The binder, an antibody Fv, covered one face of a helix, the loop after it and the neighbouring strands on the Smr domain of endonuclease MutS2 from Ligilactobacillus salivarius. All structures and binding effects here were computed, not measured.

Target sequence: LDLRGERYENAMVKVDRYIDAAVLAGYNSVTIIHGKGTGALRTGIINYLKQNKAVKNFEFASPNNGGNGATVVYFK

Starting binder: VH: QVQLVQSGAEVKKPGASVKVSCKASGYTFTDRRMNWMRQAPGQGLEWMGWINTLADDPTYADKFQGRVTFTLDTSISTAYMELSRLRSDDTAVYYCARLQGEEGPFLGYWGQGTLVTVSS VL: DVVMTQSPLSLPVTLGQPASISCRSSQSLLREFLGYQLHWYLQKPGQSPQLLIYLASKRASGVPDRFSGSGSGTDFTLKISRVEAEDVGVYYCMQRVNLPATFGQGTKLEIK

Structure prediction before any mutation:
């Protein structure tokens, strides 16, 4: 999911829908591309992931896959 | 190119256990959950549960909780379903199946099925 | 658990005639913003199930356009506009709005 250039409010709605769809589809992990910017979107996504019961853990992508401008989400 | 190939038919006595294998190819095994279903003769399909192949973390349908175990051998891209304390009404064809990734949350890839017959 | 009820359970049809299969659920299959989580499968004799329709109305890749799905809420219908010999088998609806995934009892379509 690529959220670069999205307004914060719209991006958070897209994250919620994307995570729900991924859980339904049986994915073991997904990647959310949020960028670095001021860090507001990144922080919002991290807070959302901390609260989502379907999420086992998450981490920034490897340098080759977006680094701290992307987050890999692992599901339970 | 996705293929799910299951182990062969089994005949068991009541009280025994059976372990069915499902070897996956054509995709990265740890990307997707593996589902297990069964179909008793002349009856419909029944979902038994699934396993997160990355986390090695199974979820069992309540009906099978306590009797079924899902395991993995990721080195050979294989999932296993073991059903214990077999009864005659466990006679069924057992299927592994994977959700179709890109088009949605439906079971798009199925193994060929494994007939397990439980008789005395 | 979500109960899926199909009707009819046996459906003899003359070649070239239309066929219609009903599937009803014990609760709404709507997943907010993701659509109706209702899928149709065909199990031909001696084969594993194969997907026909997903999300109530979308045809799976390679499925002929004589197959169509419709419905909303708790009531869904699979239609075949002209039945062909290759359509013989058992049709199942399946929901995946909640775990456990559950299937209808099946509708056996036969050519008479």
């Amino acid at each position: 999911l690529d959220l670069r250039g999205e307004r914060y409010e719209n991006a958070m709605v897209k994250v919620d829908r994307y995570i729900d769809a991924a859980v339904l589809a049986g994915y073991n992990s997904v990647t959310i591309i949020h960028g670095k910017g001021t860090g507001a979107l990144r922080t919002g996504i991290i807070n959302y992931l901390k609260q989502n019961k379907a999420v086992k853990n998450f981490e920034f992508a490897s340098p080759n896959n977006g680094g701290n401008g992307a987050t890999v989400v692992y599901f339970k | 190119q996705v293929q799910l190939v299951q182990s062969g038919a089994e005949v068991k006595k009541p009280g025994a256990s059976v372990k069915v294998s499902c070897k996956a190819s054509g995709y990265t095994f740890t990307d997707r959950r593996m589902n297990w279903m069964r179909q008793a003769p002349g009856q419909g399909l029944e979902w038994m549960g699934w396993i997160n192949t990355l986390a090695d973390d199974p979820t069992y349908a309540d009906k099978f909780q306590g009797r079924v175990t899902f395991t993995l051998d990721t080195s050979i891209s294989t999932a296993y379903m073991e059903l214990s304390r077999l009864r005659s009404d466990d006679t069924a064809v057992y299927y592994c199946a994977r959700l179709q990734g890109e088009e949605g949350p439906f079971l798009g890839y199925w193994g060929q099925g494994t007939l397990v017959t439980v008789s005395s | 658990d979500v109960v899926m009820t199909q009707s009819p359970l046996s459906l003899p049809v003359t070649l070239g005639q239309p066929a219609s299969i009903s599937c009803r659920s014990s609760q709404s299959l709507l997943r907010e913003f993701l659509g109706y989580q209702l899928h149709w499968y065909l199990q031909k004799p001696g084969q594993s199930p194969q997907l026909l329709i997903y999300l109530a109305s979308k045809r799976a890749s390679g499925v002929p356009d004589r197959f169509s799905g419709s419905g909303s809420g708790t009531d869904f219908t699979l239609k075949i506009s002209r039945v062909e010999a290759e359509d013989v088998g058992v049709y199942y609806c399946m929901q995946r709005v909640n775990l456990p995934a559950t299937f209808g009892q099946g509708t056996k379509l036969e050519i008479k």

H: and L: mark the binder's heavy and light chains, and unprefixed residues belong to the target. Numbering is sequential along each chain. Each step modified the running best, and only improvements were carried forward.

Step 1 combined H:D57->A and L:R31->L, and the variant was predicted to perform worse than the starting binder. H:D57 had only grazed K76, whereas L:R31 had lain against D20 and L24, forming a salt bridge with D20. The variant could not be placed reliably, so the missing bridge was only a suspect.

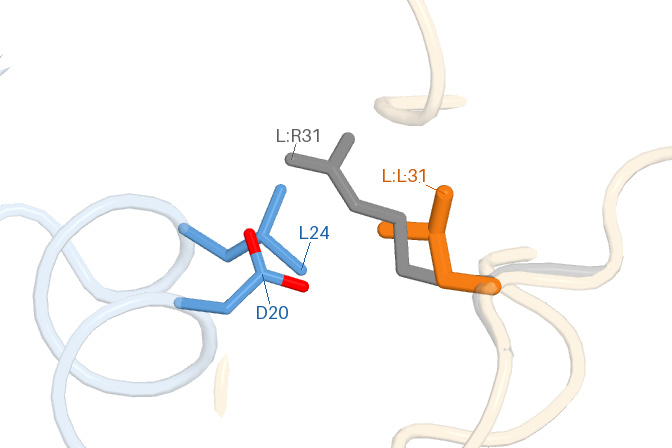
L:R31->L near D20 and L24, overlaid on the earlier pose, with the old side chain gray, the new one orange and target residues blue. Each close-up shows one of several predicted models, with close polar atoms joined by dashes; a bond that most other predictions lack is treated as absent in the text.

Step 2 made H:R33->Q and H:L99->H, and modelled binding was far tighter, giving a new running best. Glutamine kept the contacts with G26 but gave up arginine's hydrogen bond to the K76 backbone. In CDR-H3, leucine had simply rested on A25, while histidine also reached G26 and hydrogen-bonded to the L24 backbone. H:R32 gained bonds to A25 and N28, and H:E102 to Y27. The pair probably seated the target's loop better, though neither replacement was tested alone.

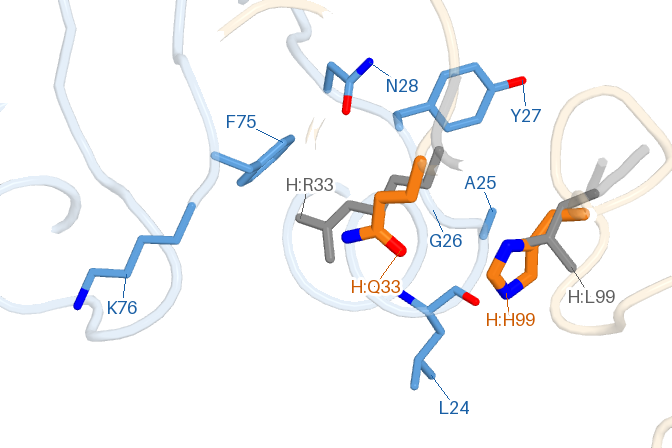
H:R33->Q and H:L99->H with L24, A25, G26 and K76.

Carrying H:L54->Q and H:G101->D in step 3, the binder was predicted to bind worse than the running best. In CDR-H2, glutamine stayed on N28 but traded leucine's contact with Y74 for a hydrogen bond to S29. Aspartate lost glycine's faint touch on Y27, and the H:E102 backbone released that tyrosine. The new polar bond apparently did not repay these losses.

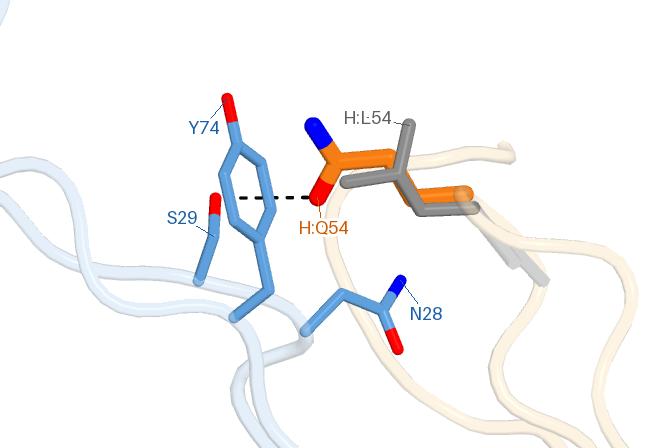
H:L54->Q beside N28, S29 and Y74.

Step 4, H:H99->M with H:P105->W, was a setback in computed binding. Methionine kept A25 but lost G26 and the bond to the L24 backbone, which its side chain cannot donate. Tryptophan lay on L24 as proline had and added a bond between their backbones, while H:E102 switched from backbone to side chain in bonding Y27. Losing histidine may have outweighed the addition.

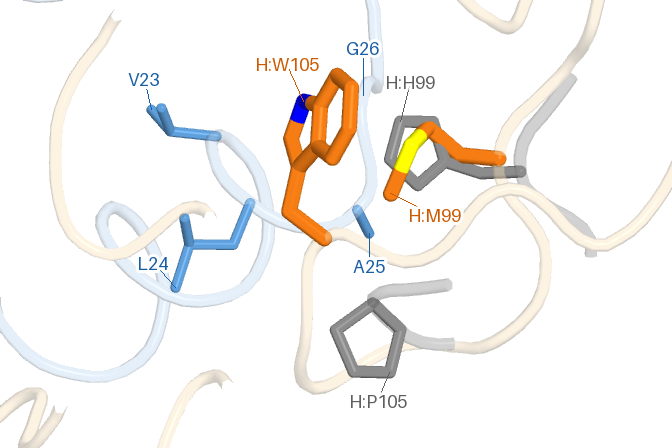
H:H99->M and H:P105->W with V23 through G26.

In step 5, the variant with H:E102->F and L:R31->W performed on par with the running best in the predictions and was not kept. Phenylalanine retained the backbone bond to Y27 and spread over Y18, A21, A22 and Y27, a largely nonpolar patch. Tryptophan still covered D20 and L24 but reduced the salt bridge to a hydrogen bond. H:R32 and H:H99 also lost bonds to the target's backbone, so gains and losses may have cancelled.

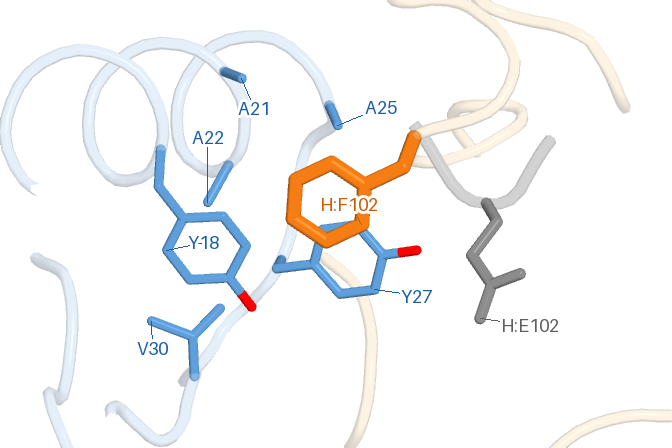
H:E102->F among Y18, A21, A22 and Y27.

Step 6 brought H:R32->F and H:G104->Q, which were expected to tighten binding and joined the running best. In CDR-H1, phenylalanine gave up arginine's hydrogen bonds to A25 and Y27 but stayed against Y27, its backbone still bonded to N28. Glutamine, like glycine, only brushed the target, but neighbouring H:E103 gained contact and a backbone bond with Y27. A snugger setting for that tyrosine ring was a plausible cause.

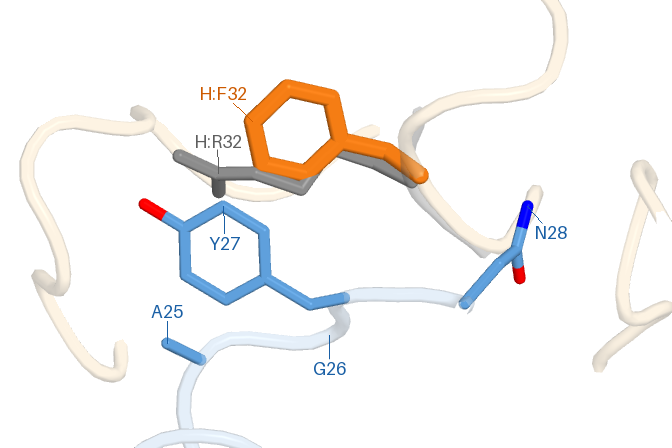
H:R32->F with A25 through N28.

With H:F32->H and L:F33->D in step 7, the binder was modelled as binding far worse. Histidine preserved phenylalanine's contacts, and aspartate stayed against R17 and added a salt bridge, so the direct contacts did not explain the drop. Possible costs were the loss of nonpolar rings and repulsion from L:E32, now close to the likewise negative D16.

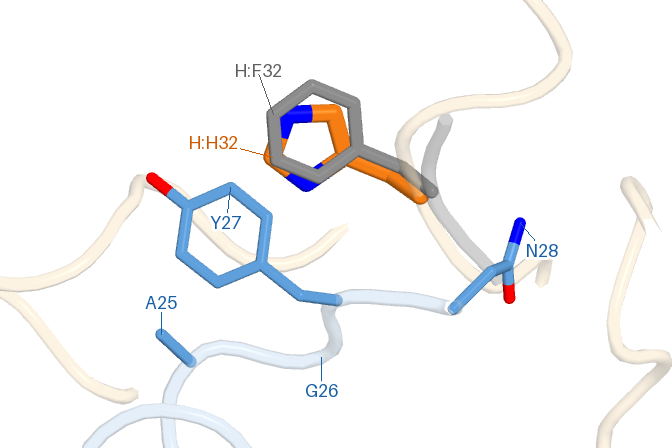
H:F32->H beside Y27 and N28.

Step 8, H:L54->I with L:R96->Q, moved predicted binding backward. Isoleucine kept N28 and Y74, but in CDR-L3 glutamine scarcely reached L24, where arginine had rested. L:V97 picked up L24, and the H:T53 backbone bonded to N28. Arginine's length or leucine's shape may have mattered, but the contacts did not settle which.

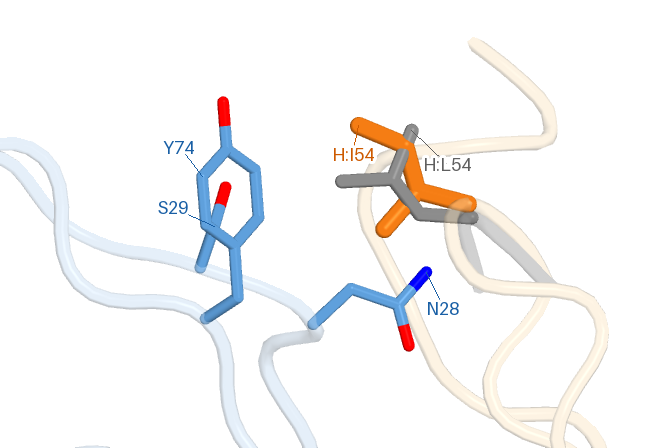
H:L54->I beside N28, S29 and Y74.

Step 9 tried H:L54->D alone, and computed performance was far worse than the running best. Aspartate kept N28 but left Y74. H:N52 slipped off N28 and L:R31 off L24, despite new hydrogen bonds from H:N52 and H:T53. A short, charged side chain, costly to strip of water, probably made a poor substitute for leucine against an aromatic ring.

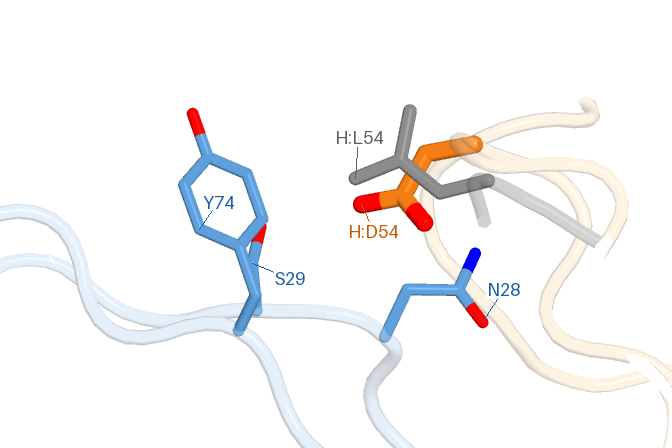
H:L54->D beside N28, S29 and Y74.

Step 10 tried H:E103->L alone, and the binder, predicted to be tighter, became the running best. Glutamate had contacted only Y27. Leucine kept that contact and its backbone bond while extending over Y18, A21 and A22. Burying this nonpolar patch likely drove the gain. Elsewhere, H:N52 bonded to the K76 backbone and H:D57 lost a salt bridge with K56.

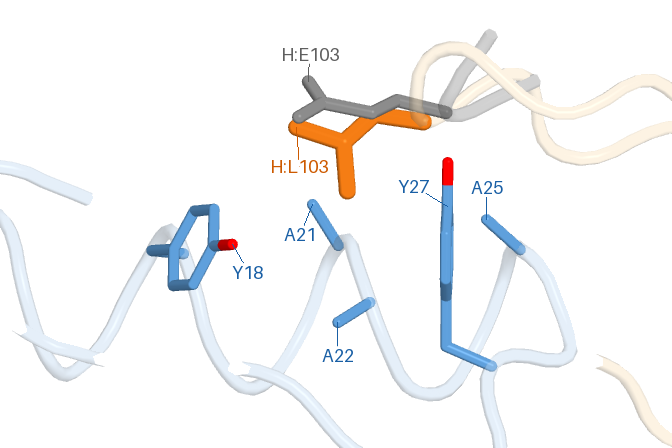
H:E103->L among Y18, A21, A22 and Y27.

Carrying H:N52->Q and H:H99->T in step 11, the binder was expected to bind far worse. Asparagine had bonded to the backbone of F75 and K76, and histidine to that of L24. No dependable pose emerged, but hydrogen bonds demand precise distances, which a longer amide and a shorter threonine could have missed.

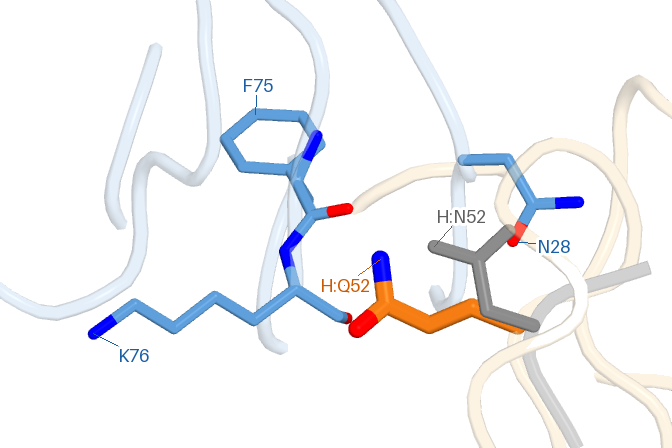
H:N52->Q near N28, F75 and K76, overlaid on the earlier pose.

Step 12, H:L54->M with H:H99->W, lost ground in modelled binding. Methionine kept N28 and Y74 and added S29. Tryptophan covered A25 and G26 but lacked histidine's bond to L24, while L:R96 gained one to the V23 backbone. As in step 4, histidine's fit may have been hard to reproduce, although either replacement could have been responsible.

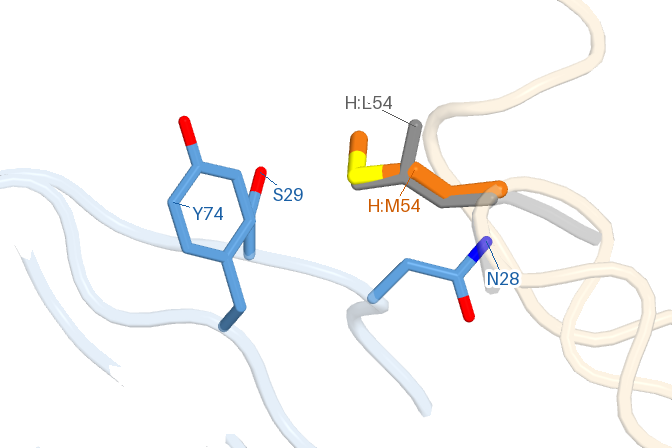
H:L54->M beside N28, S29 and Y74.

In step 13, the variant with H:N52->S and L:R31->N was predicted to perform far worse. Its placement was uncertain. Both side chains became shorter, which presumably endangered the bonds to F75 and K76 and the contact with L24, and neutral asparagine could not form a salt bridge with D20.

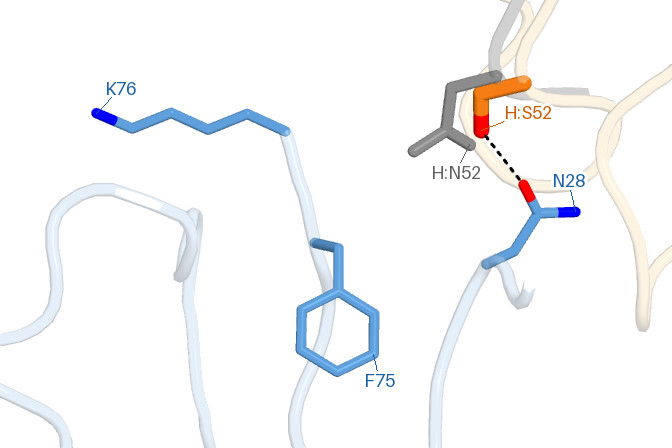
H:N52->S near N28, F75 and K76.

Step 14 made H:T53->D and H:L103->V, and computed binding was far looser. Threonine had hydrogen-bonded to N28, and leucine had covered the nonpolar patch. Without a trustworthy pose, an unwelcome charge near N28 and valine's shorter reach both remained conjectures.

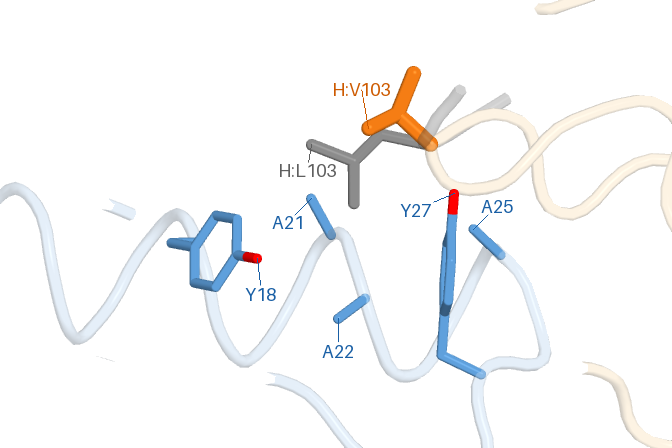
H:L103->V among Y18, A21, A22 and Y27, overlaid on the earlier pose.

With H:Q104->N and H:P105->I in step 15, the binder was predicted to bind far worse. Asparagine lost glutamine's slight contact with A25, and isoleucine merely skimmed A25 where proline had sat on L24. Proline's rigid ring may also have helped shape CDR-H3.

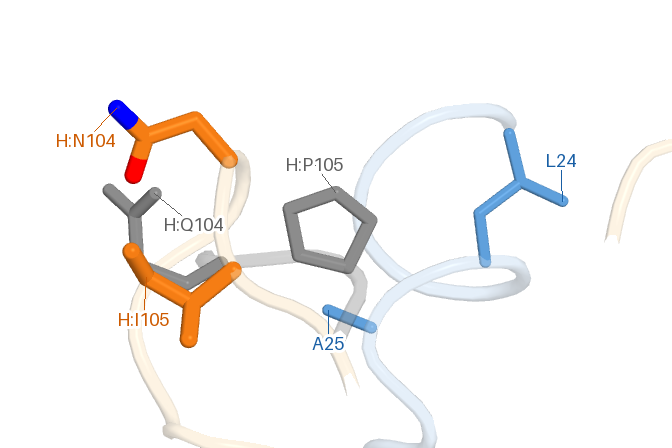
H:Q104->N and H:P105->I with L24 and A25.

The overall best came from step 10 and carried H:R32->F, H:R33->Q, H:L99->H, H:E103->L and H:G104->Q. It was predicted to bind far better than the start, with a confidently modelled interface.

Final binder: VH: QVQLVQSGAEVKKPGASVKVSCKASGYTFTDFQMNWMRQAPGQGLEWMGWINTLADDPTYADKFQGRVTFTLDTSISTAYMELSRLRSDDTAVYYCARHQGELQPFLGYWGQGTLVTVSS VL: DVVMTQSPLSLPVTLGQPASISCRSSQSLLREFLGYQLHWYLQKPGQSPQLLIYLASKRASGVPDRFSGSGSGTDFTLKISRVEAEDVGVYYCMQRVNLPATFGQGTKLEIK

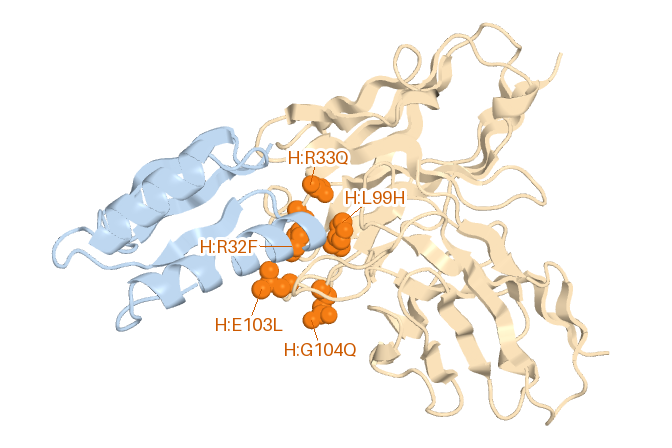
The final complex, with the target pale blue, the binder pale orange and side chains differing from the start as orange spheres.

The predictions favored a binder that gripped L24 through N28 with hydrogen bonds, many involving backbone, and covered the nearby nonpolar surfaces. The clearest preferences were leucine at H:103, over Y18, A21, A22 and Y27, and leucine at H:54, against Y74. Acidic side chains fared worse at both. Paired replacements gave less direct support to histidine at H:99 with glutamine at H:33, phenylalanine at H:32 and L:33, the compact polar H:N52 and H:T53, proline at H:105, and arginines at L:31 for D20 and L:96 for L24. The predictions argued against changing the reach of side chains bonded to the target's backbone, or sacrificing nonpolar cover merely to add a hydrogen bond or salt bridge.